The starting design was a 72-residue minibinder against a dTTP/UTP pyrophosphatase from Thermoactinomycetaceae. All structures and binding effects described here came from computation, not experiment.

Target sequence: MTNKELILASGSPRRQEILADLQLAFQVRTSDVDETLPPGIQPDEAVKYLALKKAQAVASTCSSALVIGADTIVVLDGQILGKPADAADAIRMLSRLQGRVHQVYTGIALIEVEEGHIIREITRARKTDVWMRELSREKMEWYVRTGEPLDKAGAYGIQGYGAILIDRIDGCYFNVVGMSISLLEQMMEELGYSMFDDFSKSRK

Starting design: SNSDEEMTLRFFPPNVKEAVEEVKRLVEKGTKIKSVEFHVTEKQAEEAKRLAEELQKKYPGQKVEYFVEPEQ

Co-folded model of the target and the binder:
Amino acid sequence: MTNKELILASGSPRRQEILADLQLAFQVRTSDVDETLPPGIQPDEAVKYLALKKAQAVASTCSSALVIGADTIVVLDGQILGKPADAADAIRMLSRLQGRVHQVYTGIALIEVEEGHIIREITRARKTDVWMRELSREKMEWYVRTGEPLDKAGAYGIQGYGAILIDRIDGCYFNVVGMSISLLEQMMEELGYSMFDDFSKSRK
Amino acid sequence: SNSDEEMTLRFFPPNVKEAVEEVKRLVEKGTKIKSVEFHVTEKQAEEAKRLAEELQKKYPGQKVEYFVEPEQ
């Protein structure tokens, strides 16, 4: 049983809900990081890079913690689609995605901090294939008017109103939401942590 | 895919020998590691070089590097 705090270095409500639904005791702490990607970076490396950068920024403020960083991107035809800049951009992204398969990559970083020092950093990424149904212009416009797509990579979410957009996935559902639970648990074990023995709200 | 799940592992170890033993444990358990980096002090540099070279020789399929960090 560890004395470390579990800290989620993400402002994403979706990632916070994932950990809360597991009954984990954790804190949320974020920092603003420059999310500019190195030119030519591949999607799996991109999400690992950003997940690690977010975790590092938070870890620098910690004395004893396991810090979780995460980043999610949507990839179509090898091109990374970020968050839409505005409603018109969201329509453009949905127009490209509709009726096709695309990929969602989520990277997870874990940083172990002891006595104010980073001791270990690990990163992994996971890919999930996602099939979006064909969408009329009217349906895309309706969806964007909900406001739901504006803070999401690829201008959609698989939960909420966006649940009507997705026909099928091949991979991990939670990876598409924003953080693969099974990958996170595996990464914790690799560092010697038990997710539920070390970080459960109702531990003991 | 297989490459999507490979671990990148960085150590900033107070004890380089213990960090190397942890890498051995992970590899022997079947953990797929893309790369391992040891970020060490100048005092640790000769030991880190020796141990990283031994580790690389023992597990030639793993990318093993060390980096000497300047003191603040």

The binder laid its first strand alongside a target strand, with backbone hydrogen bonds running from its T8, R10 and F12 to the target's T123, E121 and I119, respectively. Binder M7 and L9 covered target I122, binder F11 lay against target R120, and binder F12 reached target I118 and I119. Salt bridges joined the binder's E5, R10, E22 and K34 to the target's R126, E121, R120 and E45, in that order. This design was the first incumbent, the best so far, on which a variant was built and against which it was judged.

## Variant 1: arginine at 12

The variant with F to R at position 12 was predicted to bind worse than the incumbent. From the loop just past the binder's first strand, the phenylalanine had rested against target I118, I119 and E121. The arginine could not be placed reliably, so its contacts were unknown, but a charged group was probably a poor replacement for a ring beside two isoleucines.

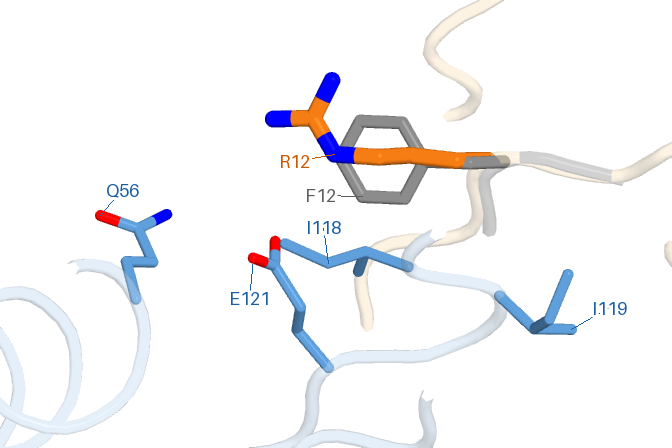
F to R at binder position 12, with the old side chain in gray, the new one in orange, and target Q56, I118, I119 and E121 in blue. Here and below, any dashes link polar atoms that lie close in one sampled model; some don't hold up in repeat predictions, and the text doesn't count them.

## Variant 2: isoleucine at 7

Against the incumbent, M to I at position 7 ranked worse in predicted binding. The methionine, on the first strand, had spanned target I122, R124 and E190, whereas isoleucine reached only I122 and R124. Although isoleucine generally suits strands, its shorter, branched side chain apparently lacked the reach this site favored.

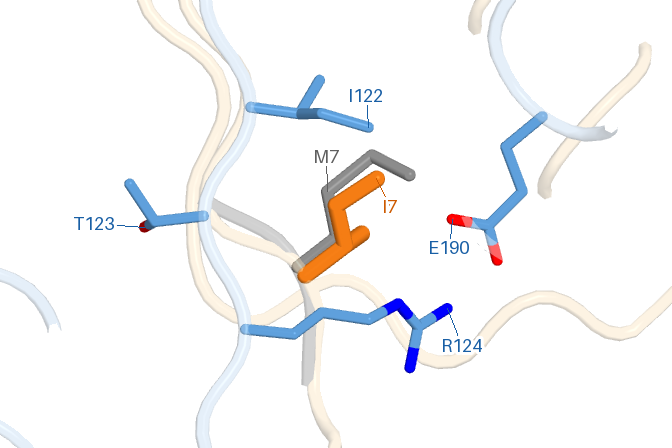
M to I at binder position 7, with target I122, T123, R124 and E190.

## Variant 3: arginine at 26

With L to R at position 26, the modelled interaction was undermined. The leucine, on the binder's first helix, had leaned against target E190. Arginine might seem a natural partner for that glutamate, but no dependable arrangement emerged to support a salt bridge. The leucine may have been useful for covering the nonpolar stem of the glutamate.

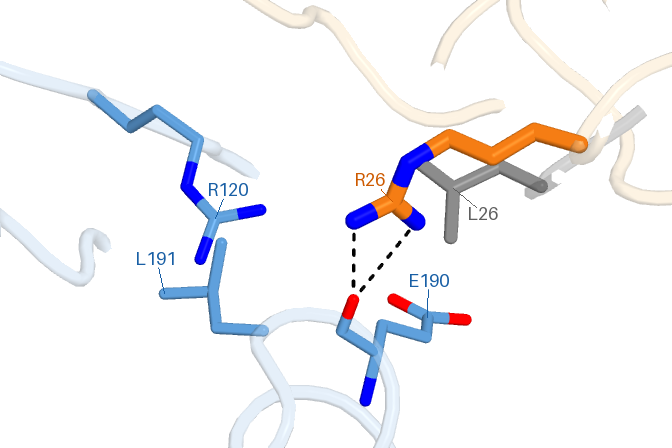
L to R at binder position 26, with target R120, E190 and L191.

## Variant 4: lysine at 21

When E to K was introduced at position 21, the binder was predicted to bind about equally well. Neither residue at this first-helix position made lasting contact with the target, which probably explains why a charge reversal was tolerated. Elsewhere, binder D4 no longer sat near the like-charged target D44, without evident benefit. The incumbent stayed.

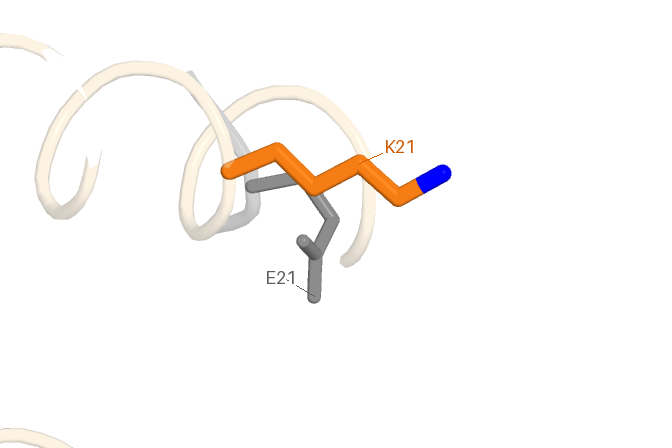
E to K at binder position 21, with no target residue near enough to be drawn.

## Variant 5: isoleucine at 5

There was reason to expect that E to I at position 5 weakened binding. The glutamate, in the binder's N-terminal loop, had formed a salt bridge with target R126 and a backbone hydrogen bond to target R124. Isoleucine instead touched target D44 and A125 and bonded to the backbone of the latter.

Neighboring contacts shifted too. Binder D4 left target D44 and A125 for a salt bridge with R126, while binder S3 and E6 gained backbone hydrogen bonds to target K127 and K48. A bulky hydrophobic residue may have pushed the loop into a less favorable arrangement, though these mixed changes did not establish a cause.

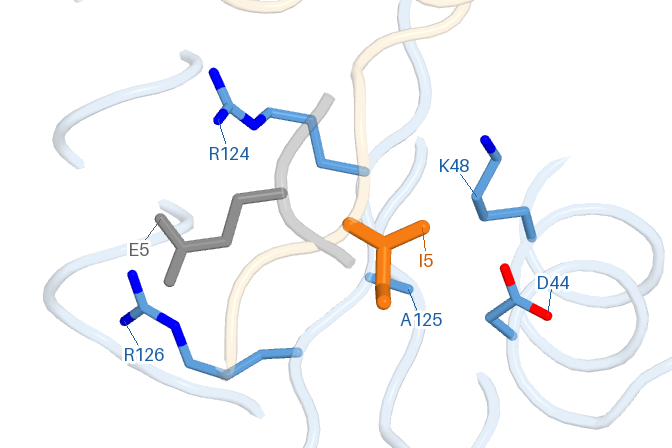
E to I at binder position 5, with target D44, K48, R124, A125 and R126.

## Variant 6: methionine at 9

The variant with L to M at position 9 was predicted to bind better, and it became the incumbent. Both side chains extended from the first strand onto target I122, so the contacts alone did not explain the gain. The more flexible, unbranched methionine may have fitted that hydrophobic surface more closely.

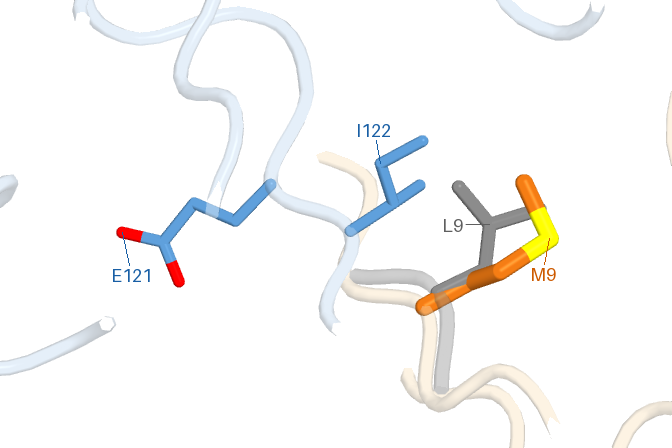
L to M at binder position 9, with target E121 and I122.

## Variant 7: methionine at 12

Compared with the new incumbent, F to M at position 12 came out worse in computed binding. Methionine retained the contacts with target I118, I119 and E121, including the backbone hydrogen bond to I119. Since the partners were unchanged, the difference plausibly lay in the broad, rigid face that an aromatic ring offers and a flexible chain lacks.

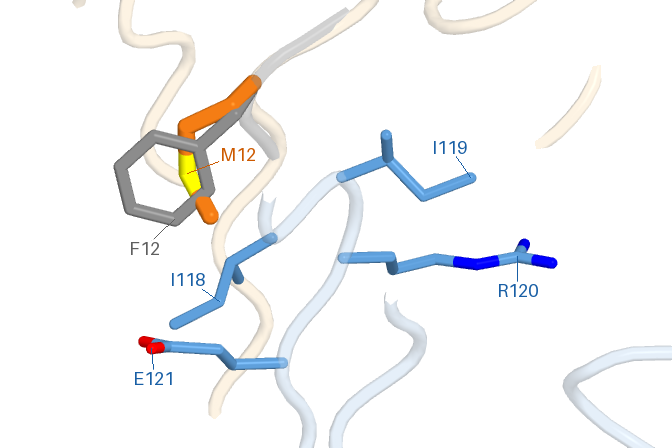
F to M at binder position 12, with target I118, I119, R120 and E121.

## Variant 8: leucine at 12

The substitution of F to L at position 12 weakened the predicted interaction. Leucine still met target I118 and E121 and held the backbone bond to I119, but no longer nestled against that residue. Target E190 also exchanged its contact with binder M7 for one with binder T31. Together with the methionine result, this suggested that hydrophobicity alone was insufficient at position 12.

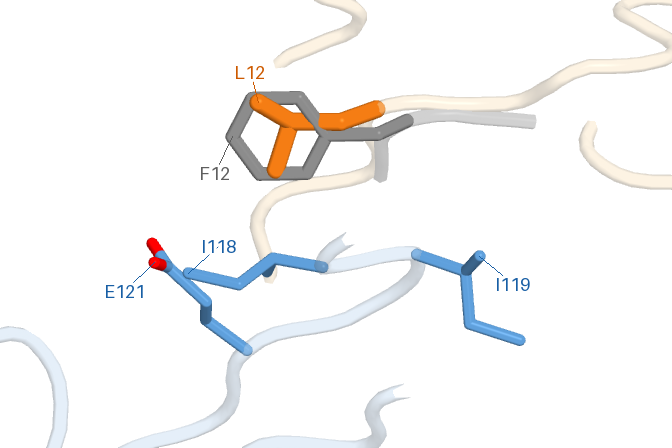
F to L at binder position 12, with target I118, I119 and E121.

## Variant 9: glutamate at 7

Once M to E was made at position 7, the binder was predicted to bind far worse. Glutamate still lay against target I122 and R124, but it brought a negative charge close to target E190, where methionine had made a neutral contact. Repulsion, along with the cost of partly burying a carboxylate, could explain why this loss exceeded the one with isoleucine.

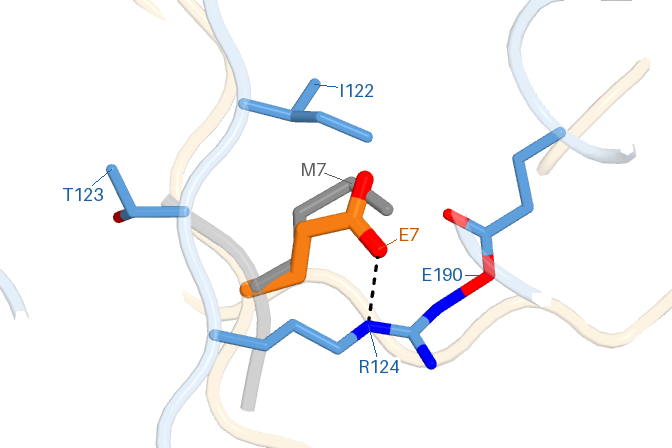
M to E at binder position 7, with target I122, T123, R124 and E190.

## Variant 10: aspartate at 8

T to D at position 8 was expected to strengthen binding, and it was carried forward alongside binder M9. In the incumbent, this first-strand threonine had hydrogen-bonded to target K48. Aspartate formed a salt bridge with that lysine and preserved the backbone pairing with target T123. It also sat near the negatively charged target E45, but the attraction apparently outweighed the repulsion.

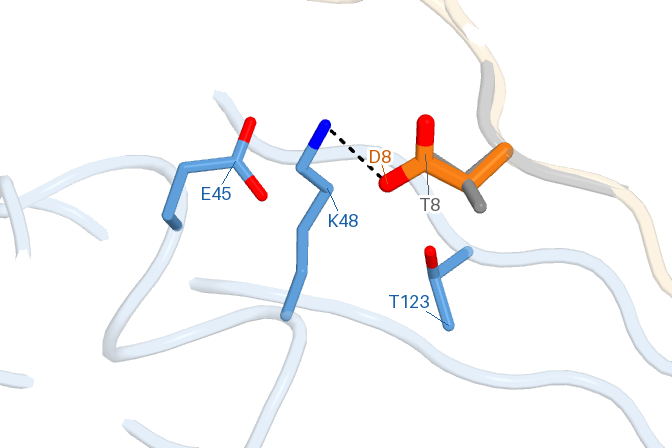
T to D at binder position 8, with target E45, K48 and T123.

## Variant 11: leucine at 11, proline at 32

The variant combining F to L at position 11 with K to P at position 32 was predicted to bind better and took over as incumbent. On the first strand, leucine lay against target R120 as phenylalanine had. In a binder loop, proline settled against target R124, whereas the lysine had had no consistent partner.

Binder E22 also gained close contact with target R120. Binder R10 lost its snug fit against target E121 while keeping the salt bridge, and binder K34 was no longer near the like charge of target K48. Better coverage of the two target arginines was a plausible cause, but neither substitution was tried alone, so neither could be credited separately.

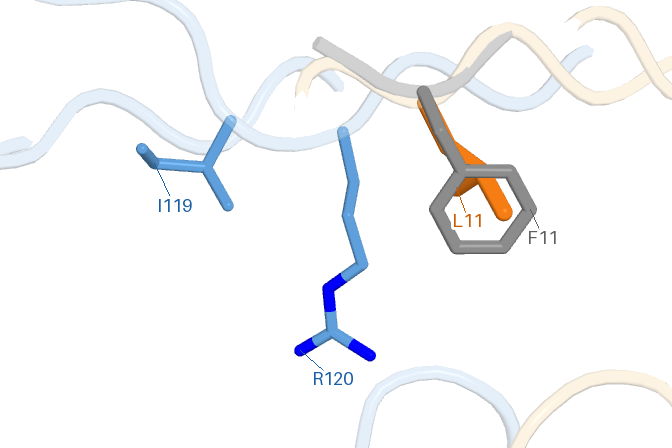
F to L at binder position 11, with target I119 and R120.

## Variant 12: asparagine at 8, glutamine at 22

Relative to the incumbent, D to N at position 8 with E to Q at position 22 was roughly equivalent in predicted binding and was not adopted. Asparagine gave up the salt bridge to target K48 but replaced the like-charge pairing with target E45 by a hydrogen bond. On the first helix, glutamine made only a hydrogen bond to target R120, and binder R10 regained its fit against target E121. These gains may have offset the lost salt bridges, although the separate effects were unresolved.

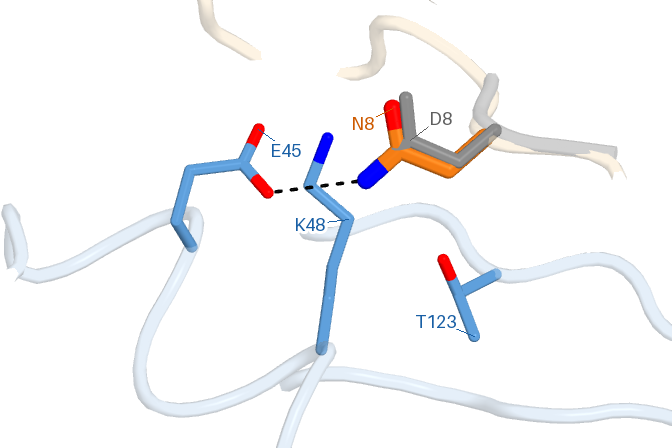
D to N at binder position 8, with target E45, K48 and T123.

## Variant 13: aspartates at 5 and 22

E to D at both positions 5 and 22 left the computed strength of the interaction essentially undisturbed, and the incumbent remained. By this stage binder E5 no longer bridged to target R126; aspartate kept its contact with target A125 but lost the backbone bond to R124. The shorter binder D22 only grazed target R120, suggesting again that the salt bridge there was dispensable.

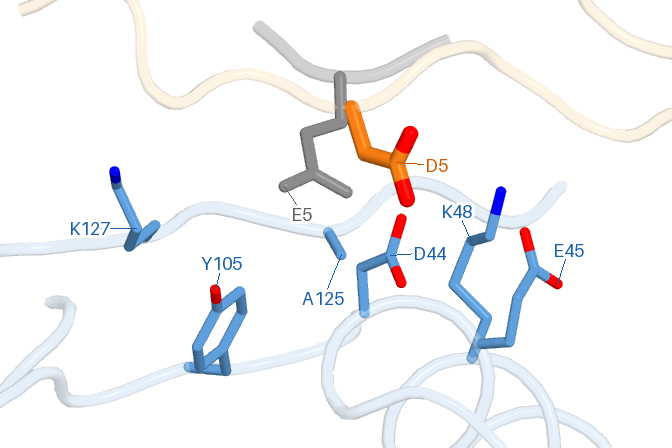
E to D at binder position 5, with target D44, E45, K48, Y105, A125 and K127.

## Variant 14: glutamate at 11, isoleucine at 12

When L to E at position 11 and F to I at position 12 were made together, the binder was predicted to bind far worse. The original pair had covered the target strand from I118 to E121, and neither replacement could be positioned with confidence. Losing the ring probably contributed, as in the other variants at position 12, but the glutamate's share could not be separated out.

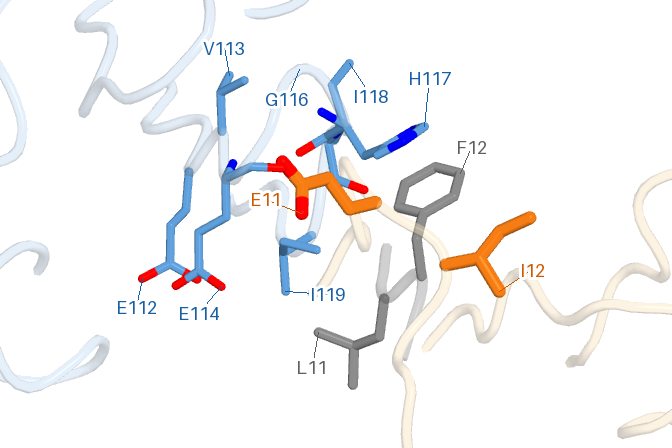
L to E at binder position 11 and F to I at position 12, laid onto the earlier design's pose, with target E112, V113, E114, G116, H117, I118 and I119.

## Variant 15: glycine at 5

There was reason to expect that E to G at position 5 made binding neither stronger nor weaker, so the incumbent was retained. Glycine kept the backbone hydrogen bond to target R124 and bonded to the backbone of target A125, against which the glutamate had rested. Binder R10 again fitted against target E121. In this background, position 5 appeared to work mainly through its backbone.

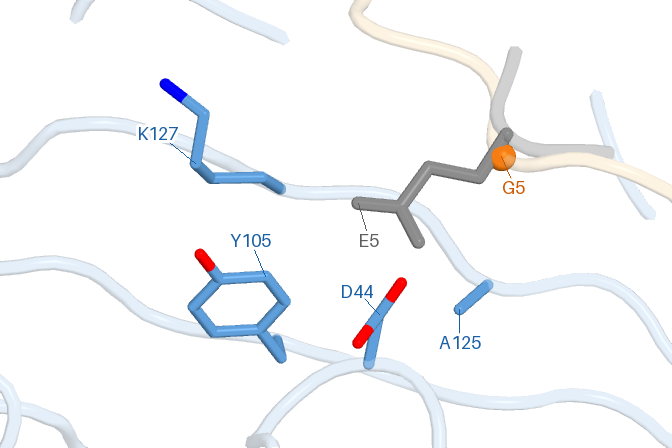
E to G at binder position 5, with target D44, Y105, A125 and K127.

## The resulting design and the target's preferences

The best design overall was variant 11, which carried T to D at position 8, L to M at position 9, F to L at position 11 and K to P at position 32. It was predicted to bind far better than the start, and its interface was modelled with confidence.

Final design: SNSDEEMDMRLFPPNVKEAVEEVKRLVEKGTPIKSVEFHVTEKQAEEAKRLAEELQKKYPGQKVEYFVEPEQ

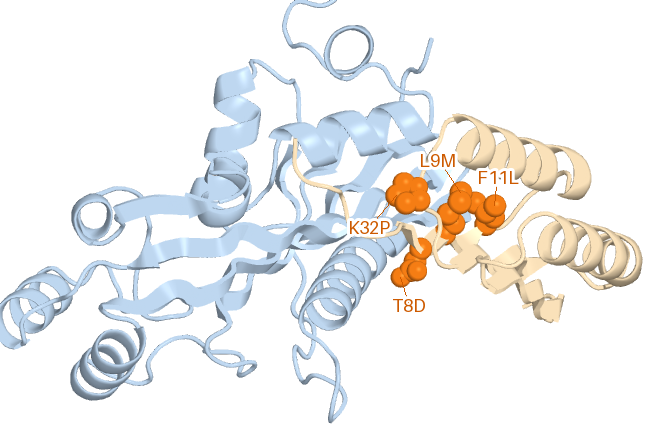
The whole final complex, with the target in pale blue, the binder in pale orange, and the side chains that differ from the start as orange spheres.

The predictions favored a binder whose positions 8, 10 and 12 paired with the backbone of the target strand from I119 to T123, with hydrophobic side chains alongside. They preferred methionine at binder positions 7 and 9, over target I122, and phenylalanine at 12, against target I118 and I119. Aspartate at 8, facing target K48, did better than threonine, and asparagine was tolerated there in combination with glutamine at 22. Leucine at 11 and proline at 32 were favored as a pair, against target R120 and R124, and leucine was preferred at 26, beside target E190.

The changes to avoid, on these predictions, were removing the ring at binder position 12, placing isoleucine or especially glutamate at 7, and introducing arginine at 26 or isoleucine at 5. Position 21 accepted a charge reversal, 5 accepted smaller residues, and 22 accepted related polar ones in paired substitutions. Overall, the modelled binding appeared to depend more on well-fitted hydrophobic side chains along the paired strand than on keeping every surrounding salt bridge.